How does a binder grip a surface that is part grease and part positive charge? The site here, on the protein component of ribonuclease P from Cardinium, posed that problem. Hydrophobic side chains from a helix and neighbouring strands lay among arginines and lysines, so a partner had to cover the nonpolar patch without stranding the polar groups around it.

The target sequence: MGKNNLPKCHRLTNRKHIKMLFQEGRRLRLHLCSVFYLQKKQEQFRCNQVLFAVSKRHLRSAVQRNKVKRLLREAYRINKYLLDDVLAPTGFAFLIGYVYTGKEEEIHYPILNKAVIRSLQHLSALLSQALY

The starting binder, a nanobody of 124 residues: QVQLVESGGGLVQAGGSLRLSCAASRRGVVLYVMAWFRQAPGKEREFVAKILDIFDLTTYGDSVKGRFTISRDNAEYLVYLQMDSLKPEDTAVYYCAASTNMLAKNSPSEYDYWGQGTQVTVSS

This is the structural model for those sequences.
């Protein structure tokens, strides 16, 4: 089984759930990226759901917007095990949003990858605290 | 560096419609949330509607839900408030507001930038 696969159930696309994330969620501000998250019970959400975004008004080039979303998605895909492996016994899942906040010339995969790793470690730590 | 200018206010009969516009000028700042508030004489500013840039997610105050619609222009400089089925109680100065915080709530304190306001008067 491919641990790095990002199946359809992991895509945050439901408009009500996206609204819930930005109305009830919390923010982790990182270099070039803000990460929004909301913890939910698995009876409502079978898996973590993630979105990747950047404002058209922040990056006007569609090519660059698609590039940064693709880089964030790839970083999440290869690192999501950091959260998924901790999550299974807890009965919880997260709604997660990665929003790029840097300039076009600052798009840099190693920085984005580090931000995604840090965010997953942060969320994993939150789950560990909740179990105690 | 951020300036918000409202327009479109005026006098209208009850049951009528108005469309307010907010033009934003900005340099180096992304305004992720834009909102409309209103203030009737002797009252505090009341949340009317907001729109989040990323997904055009909209939220409305209970007193205007179903009658007012917030939207934005693809040109990124304009936000609109379409006000239908207007009532005398909608009479107020309407303010455009903006925040760089994507999680900005419905309180005036969450907004860093404000317009000067436009008067809307609804006659019975």
């Amino acid at each position: 089984m491919g641990k790095n696969n990002l199946p359809k159930c992991h895509r945050l696309t439901n408009r009500k759930h996206i609204k819930m994330l930005f109305q009830e969620g919390r923010r982790l501000r990182l270099h070039l990226c803000s990460v929004f998250y909301l913890q939910k019970k698995q009876e409502q959400f079978r898996c973590n759901q993630v979105l990747f975004a950047v404002s058209k008004r922040h990056l006007r080039s569609a090519v660059q917007r698609n590039k940064v979303k693709r880089l964030l998605r790839e970083a999440y895909r290869i690192n999501k095990y950091l959260l998924d492996d901790v999550l299974a016994p807890t009965g919880f899942a997260f709604l997660i949003g990665y929003v790029y906040t840097g300039k076009e010339e600052e798009i840099h995969y190693p920085i984005l990858n580090k931000a995604v790793i840090r965010s997953l470690q942060h969320l994993s730590a939150l789950l560990s605290q909740a179990l105690y | 560096q951020v300036q918000l200018v409202e327009s479109g206010g005026g006098l209208v009969q009850a049951g009528g419609s108005l469309r307010l516009s907010c033009a934003a000028s900005r340099r180096g700042v992304v305004l992720y949330v834009m909102a409309w508030f209103r203030q009737a004489p002797g009252k505090e500013r009341e949340f009317v509607a907001k729109i989040l840039d990323i997904f055009d997610l909209t939220t409305y105050g209970d007193s205007v839900k179903g009658r007012f619609t917030i939207s934005r222009d693809n040109a990124e400089y304009l936000v609109y408030l379409q006000m239908d089925s207007l009532k005398p109680e909608d009479t107020a100065v309407y303010y455009c507001a903006a925040s760089t915080n994507m999680l900005a709530k419905n309180s005036p304190s969450e907004y860093d930038y404000w317009g000067q306001g436009t008067q809307v008067t609804v006659s019975s």

All structures and outcomes here were computed, so the rankings reflect predicted interfaces rather than measured affinities. Residues are numbered sequentially along each chain, not by an antibody scheme. Each step was made on the best design so far and compared with it.

We began with V30T, in the binder's CDR1, and the design ranked higher. Valine had simply rested against the target's His58, whereas threonine hydrogen-bonded to it. The two side chains are nearly the same shape, so the hydroxyl probably added a polar partner at little steric cost. The binder's Arg26 also moved away from the like charge of the target's Arg60. We carried Thr30 forward.

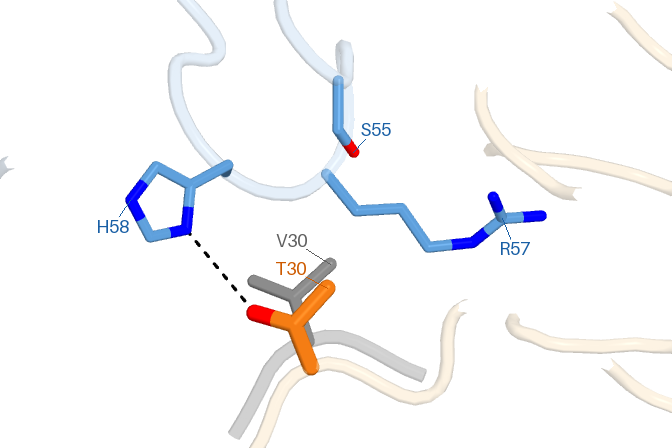
V30T beside the target's Ser55, Arg57 and His58, with the old side chain gray, the new one orange and target residues blue. Here and below, any dashes link polar atoms that lie close in one sampled model; the text counts only contacts that most of the models share.

Next came T58D, in CDR2, which left the ranking about where it was. Aspartate preserved threonine's backbone hydrogen bond to the target's Lys19 and added salt bridges to its Arg15 and Lys19. Why no gain? Perhaps the attraction only repaid the cost of drawing charged groups away from water. Threonine stayed.

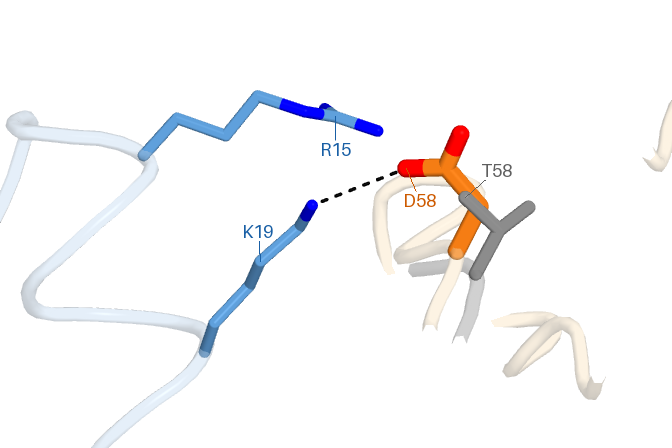
T58D with the target's Arg15 and Lys19.

I54L, also in CDR2, was predicted to improve binding. Isoleucine had leaned on the target's Ser55; leucine did so too, but also reached its Phe22 and Val99. Moving the branch one carbon outward apparently let the same atoms fill the hydrophobic patch better, even though the binder's Arg26 returned to the vicinity of the target's Arg60. Leu54 joined the best design so far.

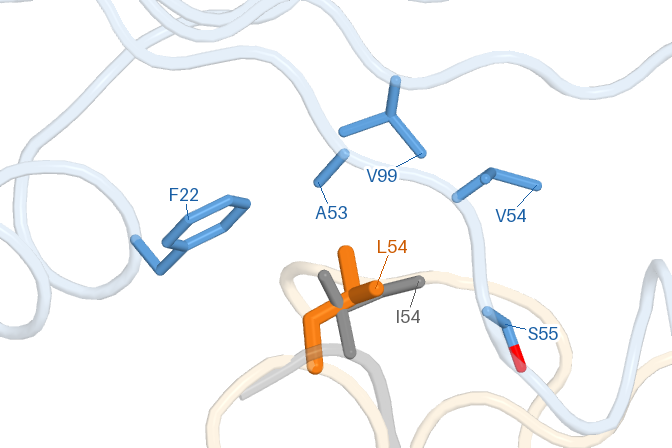
I54L among the target's Phe22, Ala53, Val54, Ser55 and Val99.

With T100V, in CDR3, the ranking hardly moved. Neither side chain touched the target consistently, so exchanging a hydroxyl for a methyl had little to act on. The binder's Leu54 picked up the target's Val54, to no evident benefit, and we kept threonine.

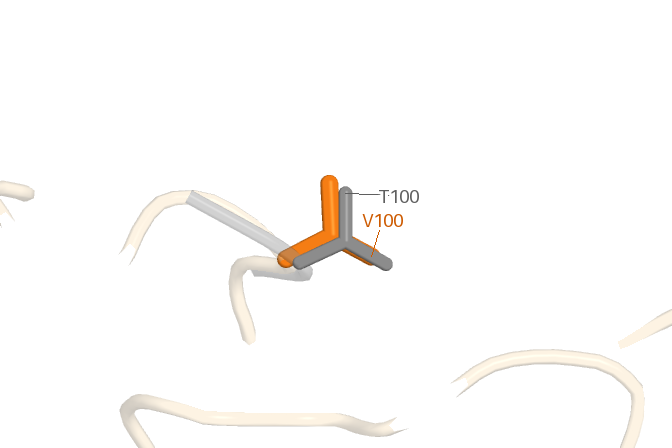
T100V, with no target residue near enough to draw.

The reverse exchange in CDR1, V33T, made no real difference to predicted binding. This position also lacked a lasting contact before or after. The binder's Arg26 again left the target's Arg60, which suggested that this repulsion mattered little. Valine remained.

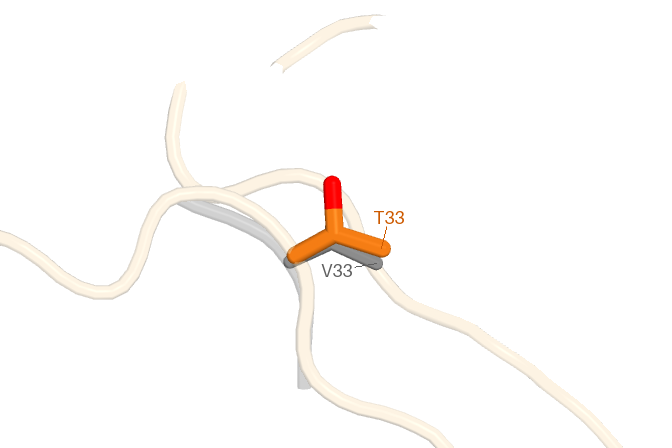
V33T, with no target residue within drawing range.

The CDR3 substitution L103W ranked far lower. Leucine had lain against the target's Phe22 and Phe36. Tryptophan kept Phe36 but traded Phe22 for Arg27 and Val99, and the disturbance spread: the binder's Thr30 lost its hydrogen bond to the target's His58, and its Leu52 came off Phe22. The large indole seemed to have pushed the binder into a different pose, and new hydrogen bonds elsewhere did not compensate. We discarded it.

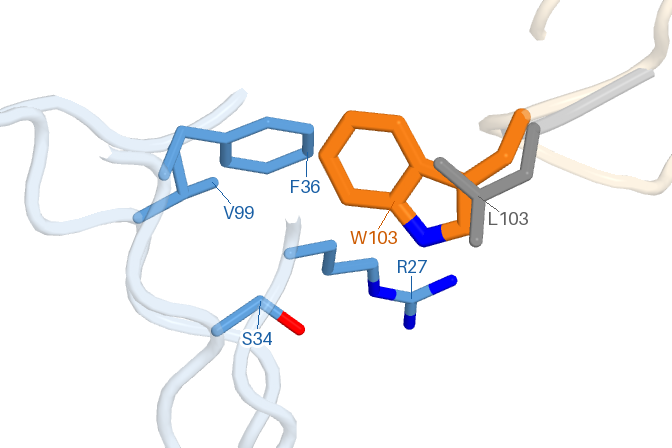
L103W near the target's Arg27, Ser34, Phe36 and Val99, with the old binder laid onto the new pose.

Back in CDR1, T30K was predicted to impair binding. Lysine still lay against the target's His58, but gave up the hydrogen bond to it and reached instead for the target's backbone at Thr101 and Gly102. A long, flexible cation was probably a poor replacement for a short hydroxyl beside so basic a loop. Thr30 was retained.

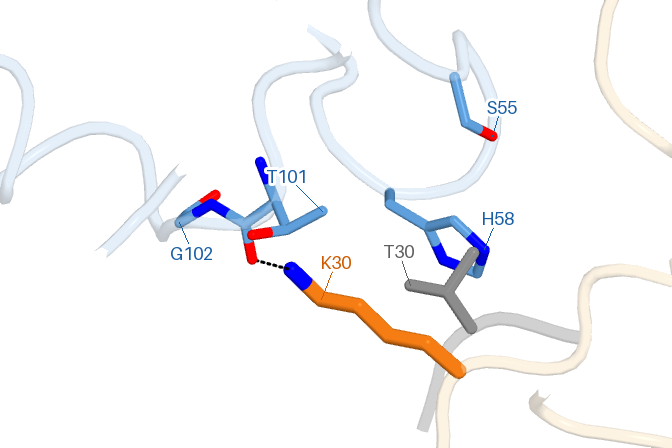
T30K with the target's Ser55, His58, Thr101 and Gly102.

When we came to F55V, in CDR2, the design ranked much lower. The phenyl ring had spanned the target's Ile18, Phe22, Leu51 and Ala53. Valine preserved the backbone hydrogen bond to the target's Arg15, but of that hydrophobic group it reached only Ile18. The binder's neighbouring Leu54 and Leu57 lost packing as well. The ring thus appeared to be an anchor that also seated the loop around it, and it stayed.

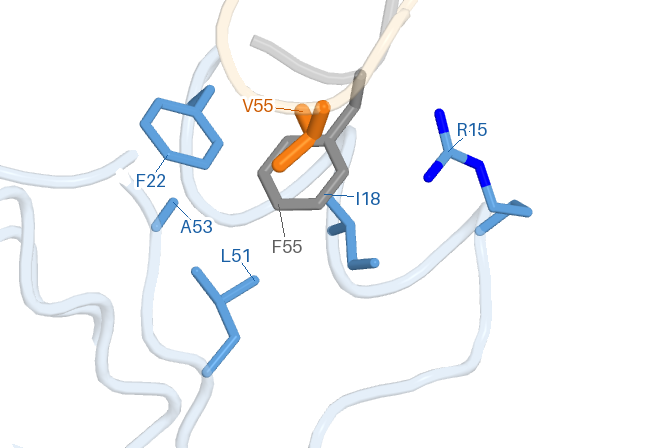
F55V against the target's Arg15, Ile18, Phe22, Leu51 and Ala53.

T59Q, further along CDR2, ranked about level with the best design so far. In this comparison threonine only grazed the target's Lys19 and Gln23, while glutamine hydrogen-bonded to Gln23. Threonine made that bond in other models, however, so the longer amide may have offered little new. We did not adopt it.

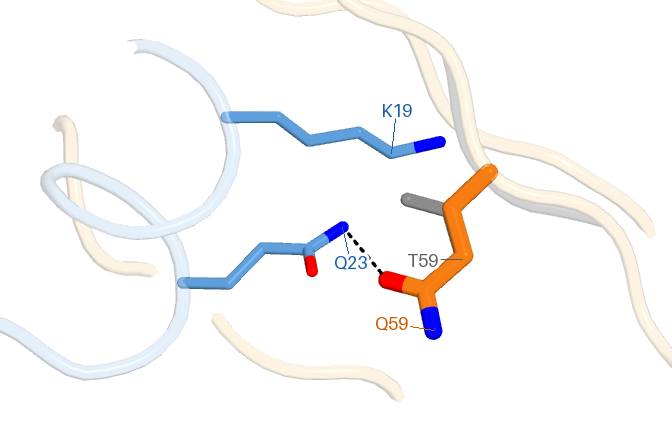
T59Q beside the target's Lys19 and Gln23.

The next step combined N101D and L103Q in CDR3, and together they were predicted to improve binding. At binder position 101, a hydrogen bond to the target's Arg27 became a salt bridge. At 103, glutamine gave up leucine's packing against the target's Phe22, stayed on Phe36, and hydrogen-bonded to the backbone of Phe22 and Gly25. Both changes made chemical sense, with an acid facing an arginine and a slim amide satisfying main-chain groups. Neither was tried alone, so the credit belonged to the pair, and both went forward.

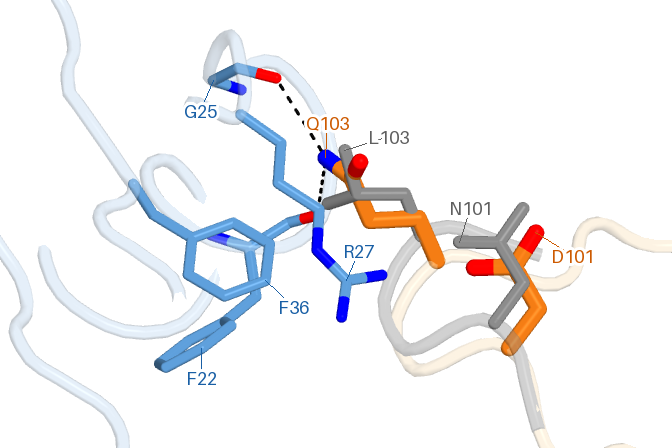
N101D and L103Q with the target's Phe22, Gly25, Arg27 and Phe36.

Returning to CDR2 with L54Y, we saw the design rank far lower. Leucine had by now been touching the target's Phe22, Val54, Ser55 and Val99. Tyrosine held the last three but exchanged Phe22 for Ala53. A rigid ring tipped with a hydroxyl may have been too long and too polar for this space. Leucine kept its place.

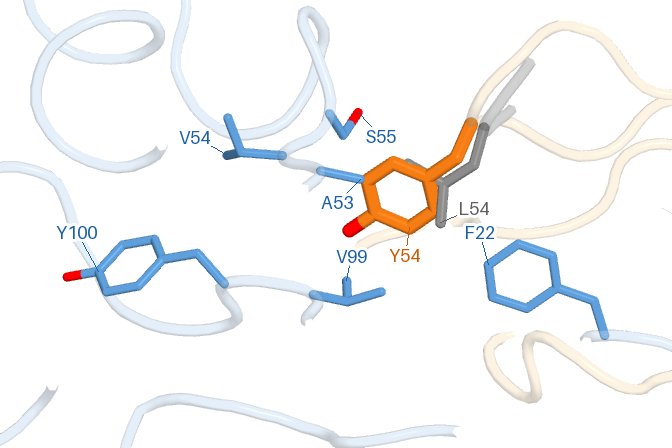
L54Y among the target's Phe22, Ala53, Val54, Ser55, Val99 and Tyr100.

Another pair in CDR2, L57K and T59H, was predicted to impair binding severely. The binder's Leu57 had covered Ile18, Lys19 and Phe22 on the target's helix; lysine held only Ile18 and brought its charge close to Arg15. Histidine rested on the target's Lys19 and Gln23 without threonine's hydrogen bond, and the binder's Phe55 lost its backbone bond to Arg15. Lost packing and repulsion made lysine the likelier cause, although the step did not separate the two substitutions. Neither was kept.

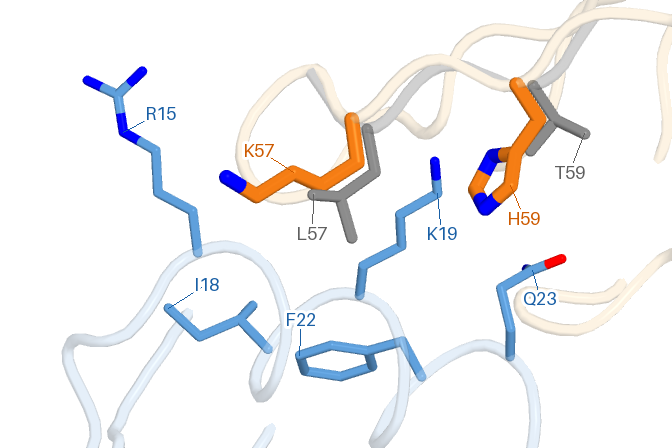
L57K and T59H along the target's Arg15, Ile18, Lys19, Phe22 and Gln23.

L54F ranked lower than the best design so far. Phenylalanine maintained leucine's contacts with the target's Phe22, Ser55 and Val99, but lost its Val54. The drop was milder than with tyrosine, so the hydroxyl could have been only part of that problem. Since leucine had outranked isoleucine and both rings, shape seemed to matter more here than sheer hydrophobic bulk, and we stayed with it.

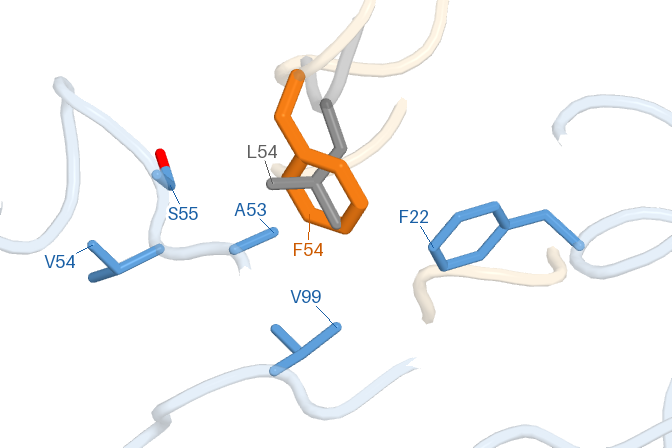
L54F with the target's Phe22, Ala53, Val54, Ser55 and Val99.

We then paired T59G in CDR2 with Q103F in CDR3, and the result ranked much lower. Glycine could not make threonine's hydrogen bond to the target's Gln23. Phenylalanine forfeited glutamine's bonds to the target's backbone and settled against Arg27, Phe36 and Val99, just as tryptophan had. Once again the binder's Thr30 lost its bond to His58 and its Leu52 left Phe22. That echo pointed toward the ring, though glycine could also have loosened CDR2. We dropped both.

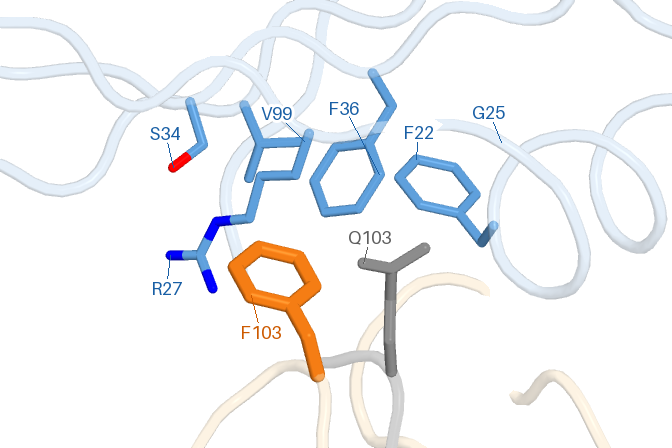
Q103F near the target's Phe22, Gly25, Arg27, Ser34, Phe36 and Val99.

For L52N, in CDR2, the prediction was impaired binding. Leucine had sat against the target's Phe22, while asparagine found no lasting partner. An amide of similar size was presumably a poor cover for an aromatic ring, and Leu52 remained.

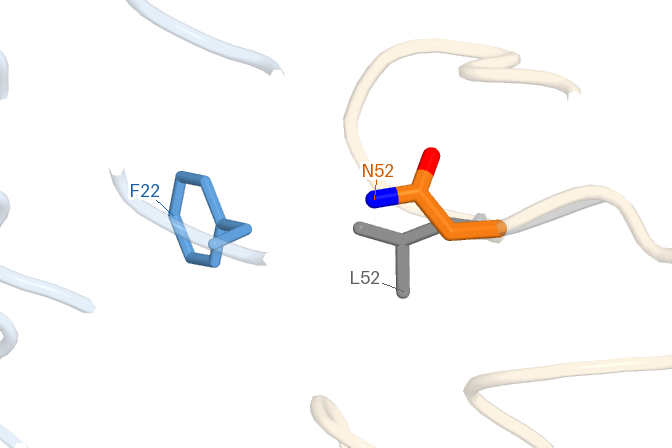
L52N beside the target's Phe22.

T59Y neither raised nor lowered the ranking appreciably. Tyrosine replaced the hydrogen bond to the target's Gln23 with one to the backbone of Lys19, and lay against both residues, while the binder's Lys50 took over bonding to Gln23. This position seemed able to accommodate quite different polar side chains without profiting from them. Threonine stayed.

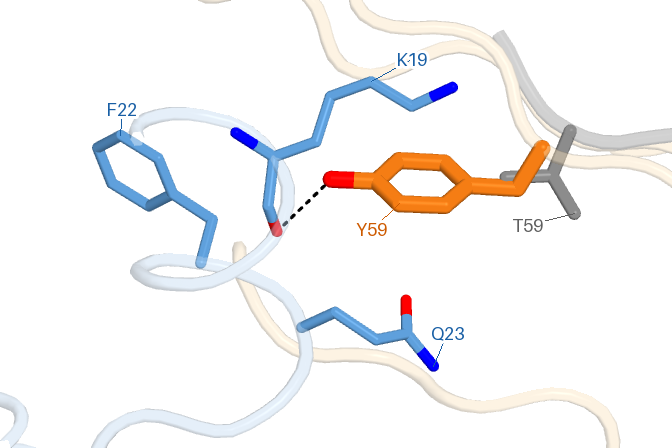
T59Y with the target's Lys19, Phe22 and Gln23.

Next door, T58R left predicted binding essentially unchanged. Arginine brought a like charge near the target's Arg15, yet the backbone hydrogen bond to its Lys19 survived. With an acidic, a neutral and a basic residue all ranking alike, the main chain was probably doing the work here. We kept Thr58.

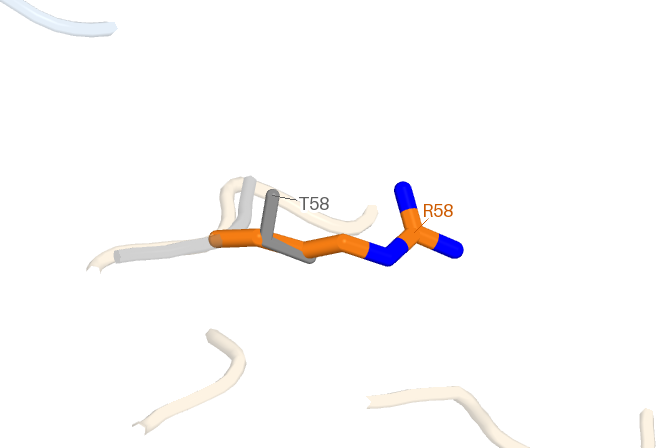
T58R, with no target residue close enough to be shown.

Y32L, in CDR1, ranked far lower. Tyrosine had pressed against the target's Ser55, which leucine scarcely reached. Elsewhere, the binder's Thr30 lost its hydrogen bond to His58 on the target, and its Leu54 slipped from Phe22. The direct loss alone hardly explained so large a fall; the ring may have braced the neighbouring loops. Tyrosine was retained.

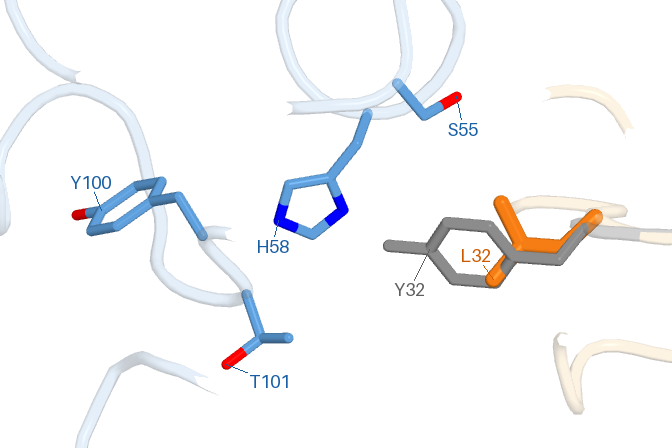
Y32L near the target's Ser55, His58, Tyr100 and Thr101.

The best design overall therefore carried V30T, I54L, N101D and L103Q. It ranked far higher than the starting nanobody, and its interface was predicted with confidence.

Its sequence: QVQLVESGGGLVQAGGSLRLSCAASRRGVTLYVMAWFRQAPGKEREFVAKILDLFDLTTYGDSVKGRFTISRDNAEYLVYLQMDSLKPEDTAVYYCAASTDMQAKNSPSEYDYWGQGTQVTVSS

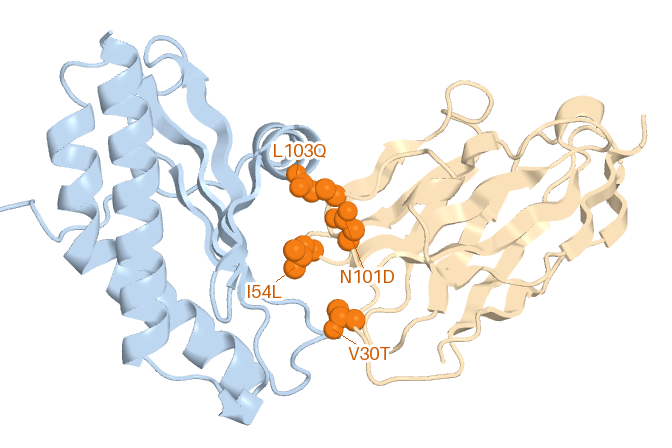
The whole final complex, with the target pale blue, the binder pale orange and the side chains that differ from the start as orange spheres.

So what did this target want? The predictions favored a closely fitted hydrophobic centre in CDR2: the binder's Phe55 reaching across the target's Ile18, Phe22, Leu51 and Ala53, with leucines at binder positions 52, 54 and 57 gathered around the target's Phe22. In CDR3, the binder's Met102, never varied, extended that cover to the target's Phe36 and Val99.

Around the centre, they favored well-placed polar groups. In CDR1 that meant a small hydroxyl at 30 for the target's His58, with tyrosine kept at 32. In CDR3 it meant, as a pair, an acid at 101 for the target's Arg27 and an amide at 103 for its backbone. The binder's Asp53 and Glu76, both untested, met the target's Arg57 and Arg60 with opposite charge. Binder positions 33, 58, 59 and 100 tolerated the single substitutions tried but gained nothing, even from new salt bridges.

The predictions argued against shrinking the binder's Phe55 or Tyr32, making 52 polar, and placing a ring at 54 or a lysine at 30. Tryptophan at 103 fared badly too, as did the paired changes containing Phe103 or Lys57. On this site, the models favored side chains that matched the local shape and left their neighbours' contacts intact.